Researcher: The target is a bacterial YdhG-like domain-containing protein: MKIEANSPDEYLENVPEERKEPMVKLRSVIKDNLPLGFEETMSYGMIGYVVPHSIYPDGYHCDTSLPLPFMNLASQKNYIAVYHLGIYANNEMHTWFINEFKKRTGKKPDMGKSCIRLKNIETIPYDLIGNLSSKITPQEWIATYENNVKKK

The starting design is a 64-residue minibinder: QKFFVNIPGFKNPFKQFALGRFLQEKKIDYSEESLQEMAELFFKLLETESEDEAFEKLEEIYGQ

This is the structural model for those sequences.
């Protein structure tokens, strides 16, 4: 379900009432923990965290006018989604996240192929999401991205 | 191994990444043409279906 918004603040105003506090907390822990150089913006209809063109001029290979994507935060139809491309490119980080999520919640995380699905807003492990957000610098993400992009 | 595919007309990186991982995990070979066809179907299915349901249908059609 898409939310019409031109800024992260407007996006949060338009999420379902029961999700507003969890979404604000998630935005805060991501923003407070992201390494220097990432920028918060609106991207793909969601709150996004990107490497700006000032740091990575090549941008996103599918549309070079867009900055390099890294994370997105969204209220979807049936869950809150945290998209983190780096965790899926790093087996050690992926395993670490699964184990830490289980420690905090008693359950394995619901992970799709590109996002963490947070269906139970009462048990969101905010400190873990913050830790995840701190793990990869813009320079490390650029290196990982370039090693994993299929070139034309 | 490359996780990020380039599919003209489909800019959402998370959906592209998800499709790329699906193809890699299922070991599905593709050309540029068949990748474009799979992406068109995938994005169409996502309009009405969950990501998991969309991948189940892709596997039925393109699976090895």
């Amino acid at each position: 379900m898409k939310i019409e918004a031109n800024s992260p603040d407007e996006y949060l105003e338009n999420v379902p009432e029961e999700r507003k506090e969890p979404m604000v907390k998630l935005r805060s822990v991501i923003k407070d923990n992201l390494p220097l150089g990432f920028e918060e913006t609106m991207s793909y209809g969601m709150i996004g965290y990107v490497v700006p063109h000032s740091i990575y001029p090549d941008g996103y290979h599918c549309d070079t006018s867009l900055p390099l994507p890294f994370m997105n935060l969204a209220s979807q139809k049936n869950y809150i989604a945290v998209y983190h491309l780096g965790i899926y490119a790093n087996n050690e980080m992926h395993t670490w996240f699964i184990n830490e999520f289980k420690k905090r919640t008693g359950k394995k995380p619901d992970m799709g192929k590109s996002c963490i699905r947070l269906k139970n807003i009462e048990t969101i492990p905010y400190d873990l999401i913050g830790n995840l957000s701190s793990k990869i610098t813009p320079q490390e993400w650029i290196a990982t991205y370039e090693n994993n992009v299929k070139k034309k | 191994q490359k996780f990020f595919v380039n599919i003209p007309g489909f800019k959402n990186p998370f959906k592209q990444f998800a499709l790329g991982r699906f193809l890699q995990e299922k070991k599905i070979d593709y050309s540029e043409e068949s990748l474009q066809e799979m992406a068109e179907l995938f994005f169409k299915l996502l309009e009405t279906e969950s990501e998991d349901e969309a991948f189940e249908k892709l596997e039925e059609i393109y699976g090895q």

Where do they meet?

Modeller: The binder's opening loop lies along target Asn147 to Lys150 and His61. Its first helix covers a largely hydrophobic patch including target Tyr44, Tyr83, Leu85 and Tyr88, and its third reaches target Lys113 and Arg117. All structures and binding outcomes here are computed predictions, not measurements.

Researcher: Binder Phe14 touches target Met46, Asn72, Tyr83 and Leu85, and its backbone hydrogen-bonds to Ser114. Is binding worse or better with Phe14 to Leu?

Modeller: Neither; predicted binding is about unchanged, so the starting design remains the current lead. Leucine loses the Ser114 bond but keeps the other partners and adds target Tyr44, suggesting a ring is dispensable.

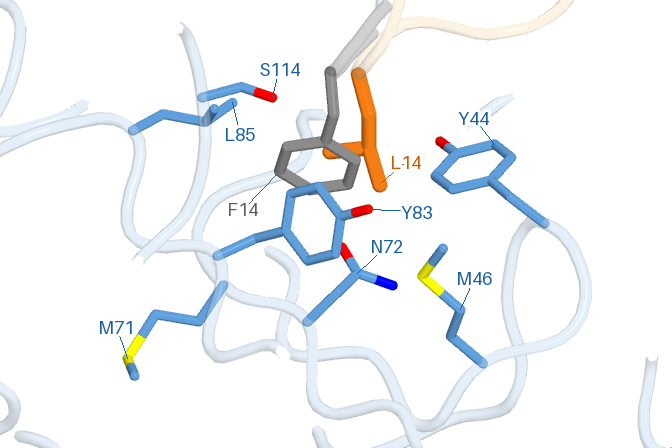
Phe14 to Leu, with the old side chain gray, the new orange, and target residues including Tyr44, Tyr83 and Leu85 blue. Each close-up shows one of several predicted models, with close polar atoms joined by dashes; a bond that most other predictions lack is treated as absent in the text.

Researcher: Binder Arg21 rests against target Tyr88. How would Arg21 to Gln fare?

Modeller: Likely on par, and it is not kept. Glutamine adds a hydrogen bond to the target's Lys113 backbone, perhaps offset by backbone bonds lost at binder Phe4.

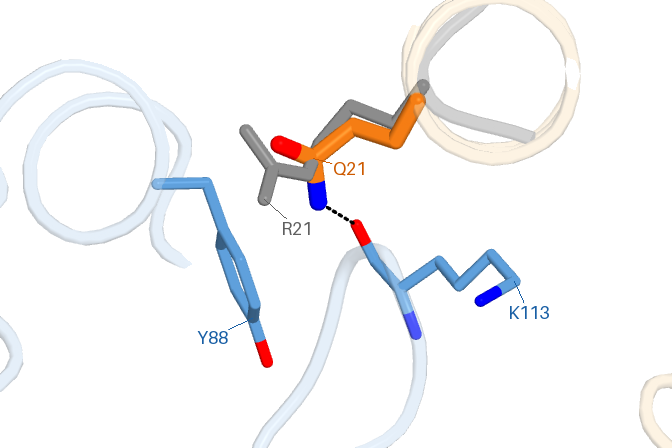
Arg21 to Gln beside target Tyr88 and Lys113.

Researcher: Binder Phe17 touches target Leu85, Tyr88 and Ser114, a helical turn from Phe14. What's the effect of Phe14 to Ser with Phe17 to Ile?

Modeller: Negative in the prediction, so both are dropped. Serine retains only target Tyr83, and isoleucine loses Ser114. The patch is probably underfilled, though neither substitution is isolated.

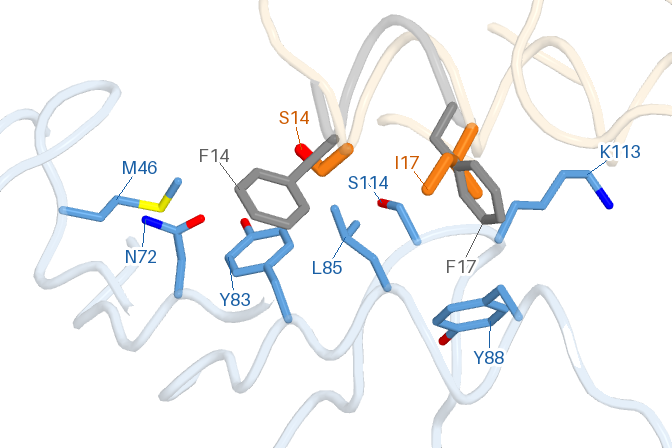
Phe14 to Ser and Phe17 to Ile near target Tyr83, Leu85 and Tyr88.

Researcher: Binder Val5 bonds through its backbone to target His61, while Arg21 meets target Tyr88. Does Val5 to Leu with Arg21 to Val compromise binding?

Modeller: No, it's a predicted improvement, and becomes the current lead. Leucine keeps the bond, while valine and binder Ala18 now touch target Lys113. Nonpolar contact with the lysine's hydrocarbon stem may help, but either substitution could be responsible.

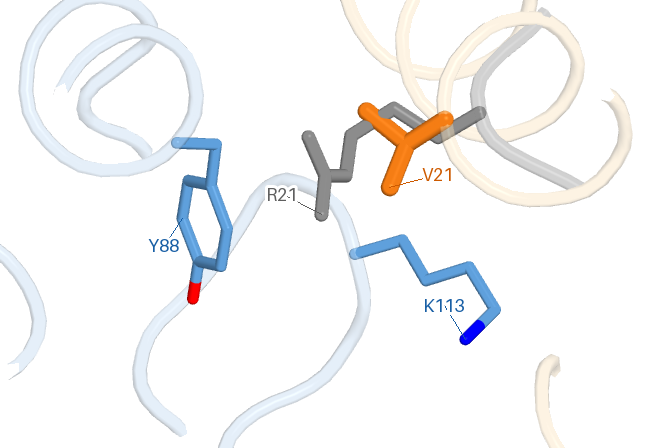
Arg21 to Val beside target Tyr88 and Lys113.

Researcher: In the binder's loop, Phe3 now only grazes target Tyr88 and Asn148, and Asn6 touches target His61. Is binding worse or better with Phe3 to Leu and Asn6 to Tyr?

Modeller: Better, as modelled, and both carry forward. Leucine contacts target Ala89 and pairs backbones with Asn148; tyrosine spans target His61, Cys62 and Lys152. Together they seem to seat the loop more firmly.

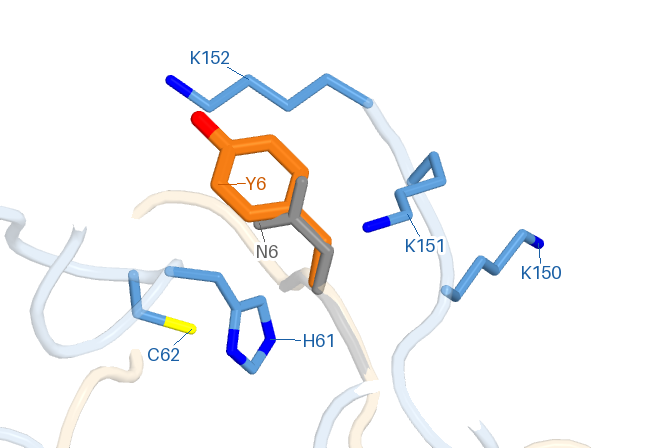
Asn6 to Tyr near target His61, Cys62 and Lys152.

Researcher: Binder Lys2 bonds to the target's Asn147 backbone and lies along Asn148 to Lys150. Binder Phe14 occupies its patch, now also touching target Met71. How would Lys2 to Asn with Phe14 to Tyr fare?

Modeller: Likely worse than the current lead, which stays. Asparagine retains only target Lys150, while tyrosine adds hydrogen bonds to target Met71 and Asn72. Lost loop contacts or the cost of burying a hydroxyl may outweigh those bonds.

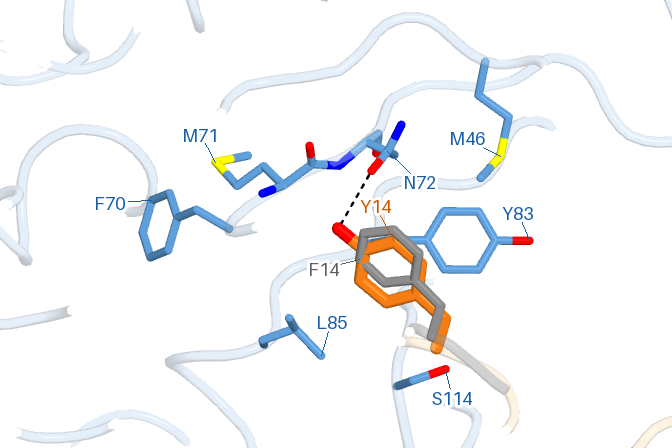
Phe14 to Tyr near target Met71, Asn72 and Tyr83.

Researcher: At that same patch, what's the effect of binder Phe14 to Ile?

Modeller: Neutral, by prediction, so phenylalanine stays. Isoleucine touches target Tyr44, Tyr83 and Leu85, apparently enough hydrophobic coverage despite losing Met46, Met71 and Asn72.

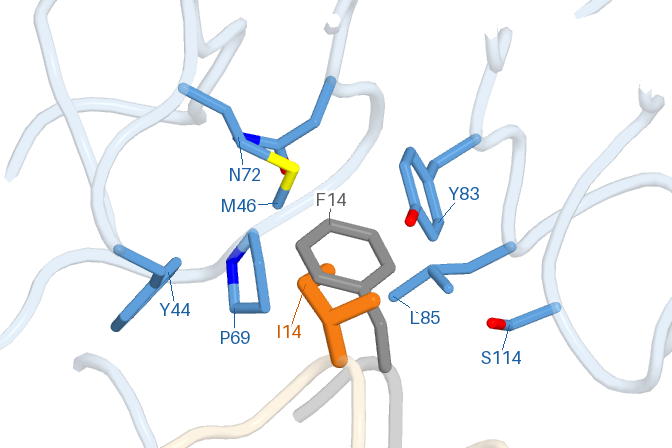
Phe14 to Ile near target Tyr44, Tyr83 and Leu85.

Researcher: Does Phe14 to Leu compromise binding in the current lead?

Modeller: No, it's expected to roughly match it, and is not adopted. Leucine again reaches target Tyr44 and keeps most of the ring's partners, suggesting tolerance for different bulky hydrophobic shapes.

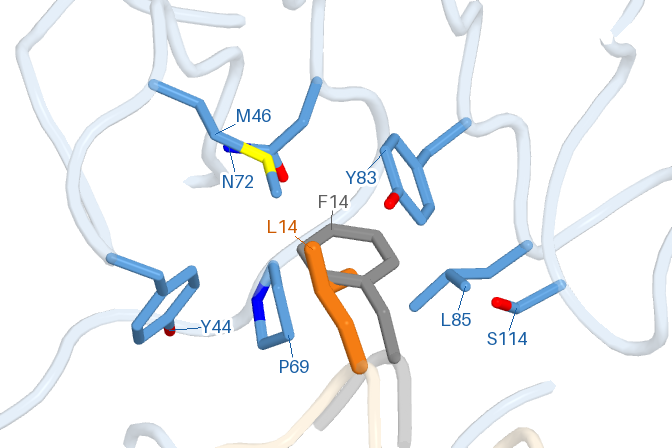
Phe14 to Leu near target Tyr44, Met46 and Leu85.

Researcher: Binder Tyr6 touches target His61, Cys62 and Lys152. Is binding worse or better with Tyr6 to Gln plus Phe14 to Thr in the patch?

Modeller: Worse, as computed, and both are discarded. Glutamine only brushes target His61, and threonine keeps only target Tyr83. Lost packing at either position could explain it.

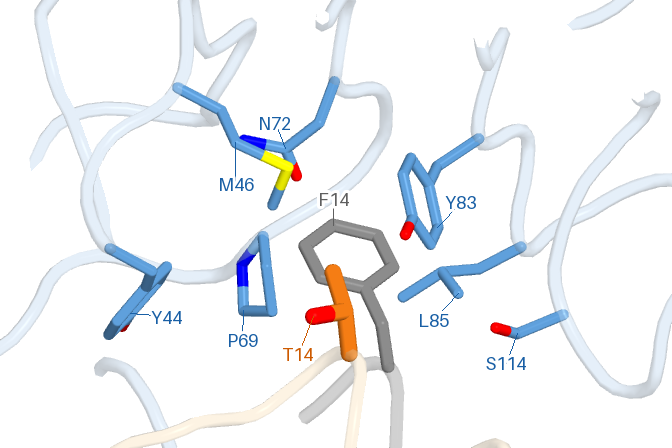
Phe14 to Thr near target Met46, Tyr83 and Leu85.

Researcher: Binder Gln1 has no lasting target contact, and Phe55, in the third helix, leans on target Lys113. How would Gln1 to Phe with Phe55 to Arg fare?

Modeller: Likely far worse, so neither stays. Position 1 remains unengaged. Arginine brings positive charge beside target Lys113, which loses contact with binder Ala18 and Phe22. Repulsion is plausible, though this variant doesn't isolate it.

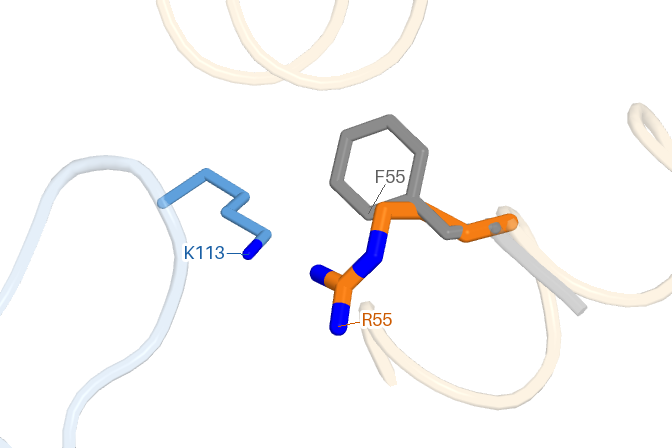
Phe55 to Arg beside target Lys113.

Researcher: Binder Gln24, in the first helix, has no steady target partner. What's the effect of Gln24 to Arg with Phe14 to Ile in the patch?

Modeller: Positive in the prediction, making this the current lead. Isoleucine touches target Tyr44, Pro69, Tyr83 and Leu85; arginine only skims target Asn148. Isoleucine alone is neutral, which points to arginine or the combination, but the contacts don't show why.

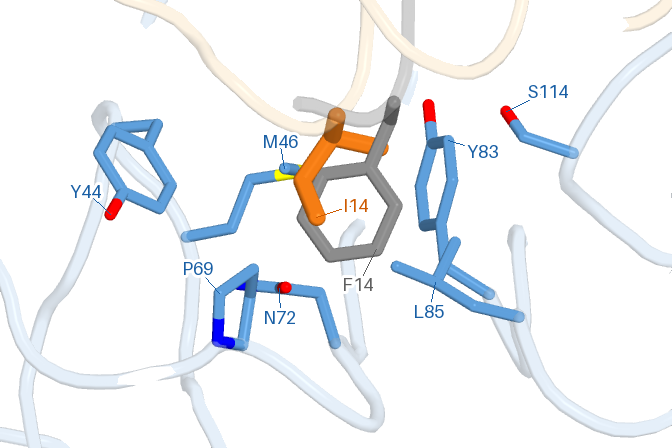
Phe14 to Ile near target Tyr44, Pro69 and Tyr83.

Researcher: Binder Ile7 grazes target Cys62, and Pro13 nestles against target Tyr44, Tyr60 and Leu66. Does Ile7 to Ala with Pro13 to Ile compromise binding?

Modeller: Yes, severely in the prediction, so both are dropped. Alanine still grazes Cys62, while isoleucine trades Leu66 for target Pro69 and gains a backbone bond to Tyr60. Proline may help shape the start of the helix, though the loss of Ile7 could also matter.

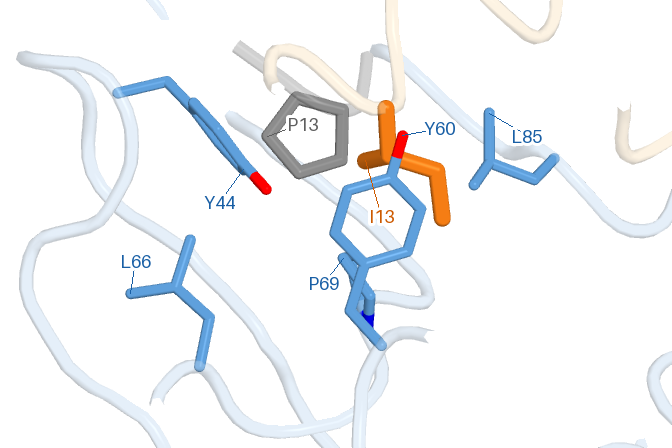
Pro13 to Ile near target Tyr44, Tyr60, Leu66 and Pro69.

Researcher: Binder Phe4 sits against target Trp141, Tyr145, Asn148 and Val149, with backbone bonds to His61, Asn148 and Lys150. Is binding worse or better with Phe4 to Tyr?

Modeller: Far worse, as modelled, so phenylalanine stays. Most contacts persist, though the His61 bond goes. The added hydroxyl gains no hydrogen bond to the target and probably suits this hydrophobic pocket poorly.

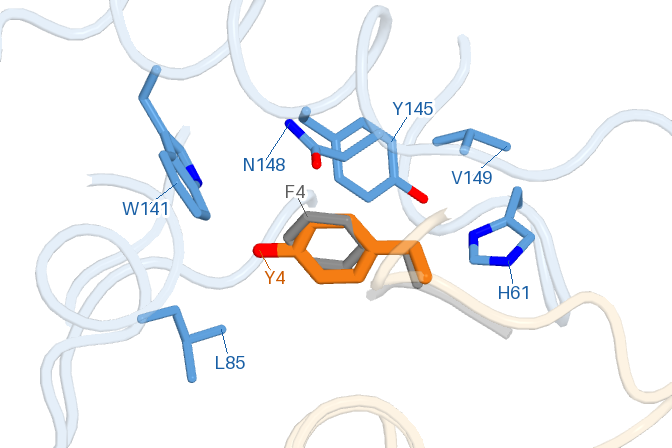
Phe4 to Tyr near target His61, Trp141 and Tyr145.

Researcher: Binder Phe17 now touches target Leu85 and Tyr88. How would Phe17 to Val fare?

Modeller: Likely worse, and it is not kept. Valine retains Leu85 but seems too short to reach Tyr88.

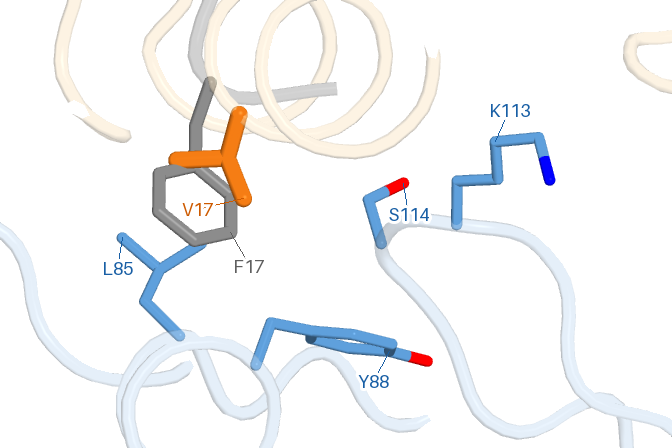
Phe17 to Val near target Leu85 and Tyr88.

Researcher: Binder Tyr6 contacts target His61, Cys62, Lys150 and Lys152, while Ile14 covers the patch. What's the effect of Tyr6 to Glu with Ile14 to Ser?

Modeller: Strongly negative, by prediction, so the current lead stands. Glutamate retains only His61; serine touches target Tyr83 and bonds through its backbone to Ser114. Binder Lys2 loses contacts too. Removing bulk at both sites probably loosens the interface.

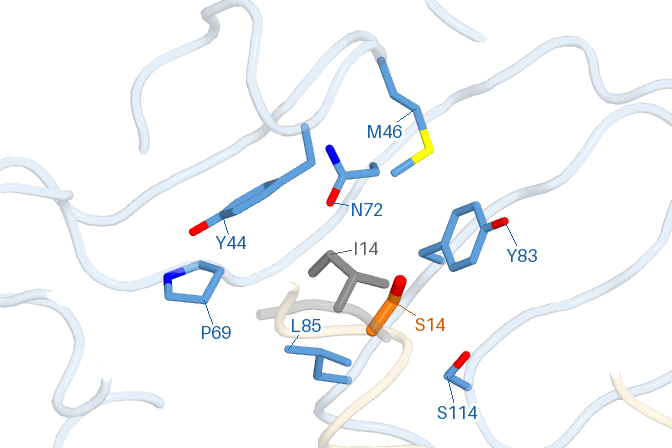
Ile14 to Ser near target Tyr83, Leu85 and Ser114.

Researcher: Binder Glu40, in the second helix, makes no persistent target contact. Does Glu40 to Lys compromise binding?

Modeller: No, it's a computed improvement, and is kept. Lysine has no steady target partner either, so the contacts leave this unexplained.

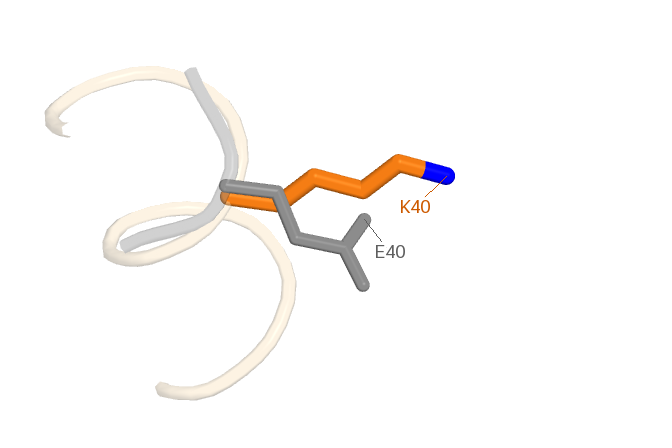
Glu40 to Lys, with no target residue close enough to be drawn.

Researcher: Which design is best overall?

Modeller: That last variant, predicted to bind far better than the start, with a confidently modelled interface. It carries Phe3 to Leu, Val5 to Leu, Asn6 to Tyr, Phe14 to Ile, Arg21 to Val, Gln24 to Arg and Glu40 to Lys.

Its sequence is: QKLFLYIPGFKNPIKQFALGVFLREKKIDYSEESLQEMAKLFFKLLETESEDEAFEKLEEIYGQ

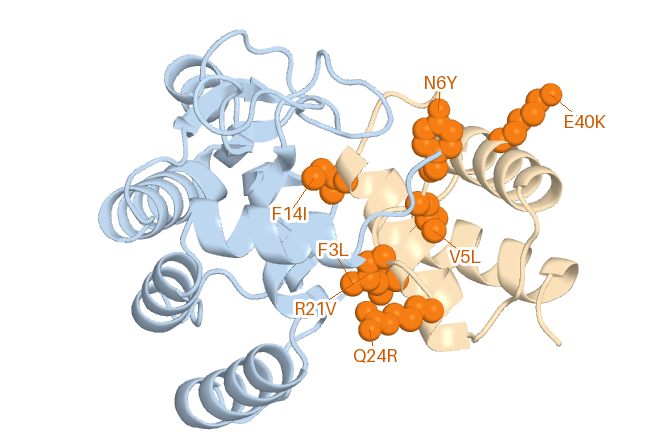
The final complex, with the target pale blue, the binder pale orange, and side chains that differ from the start as orange spheres.

Researcher: What does this target want from a binder?

Modeller: The predictions favor an opening loop that pairs backbones with target Asn148 and Lys150 and sets binder Phe4 against target Trp141 and Tyr145. Binder Lys2, Leu3 and Tyr6 extend that contact, though their evidence comes from paired substitutions.

In the first helix, they favor keeping Pro13, a bulky hydrophobic side chain at 14 (Phe, Leu or Ile), and Phe17. In the best model, binder Ala18, Val21, Phe22 and Phe55 surround target Lys113, which forms a salt bridge with binder Glu25, while binder Glu51 and Asp52 pair with target Arg117.

They disfavor tyrosine at 4 and valine at 17. Less certainly, since these come in pairs, they argue against small polar residues or tyrosine at 14, glutamine or glutamate at 6, and positive charge at 55 beside target Lys113.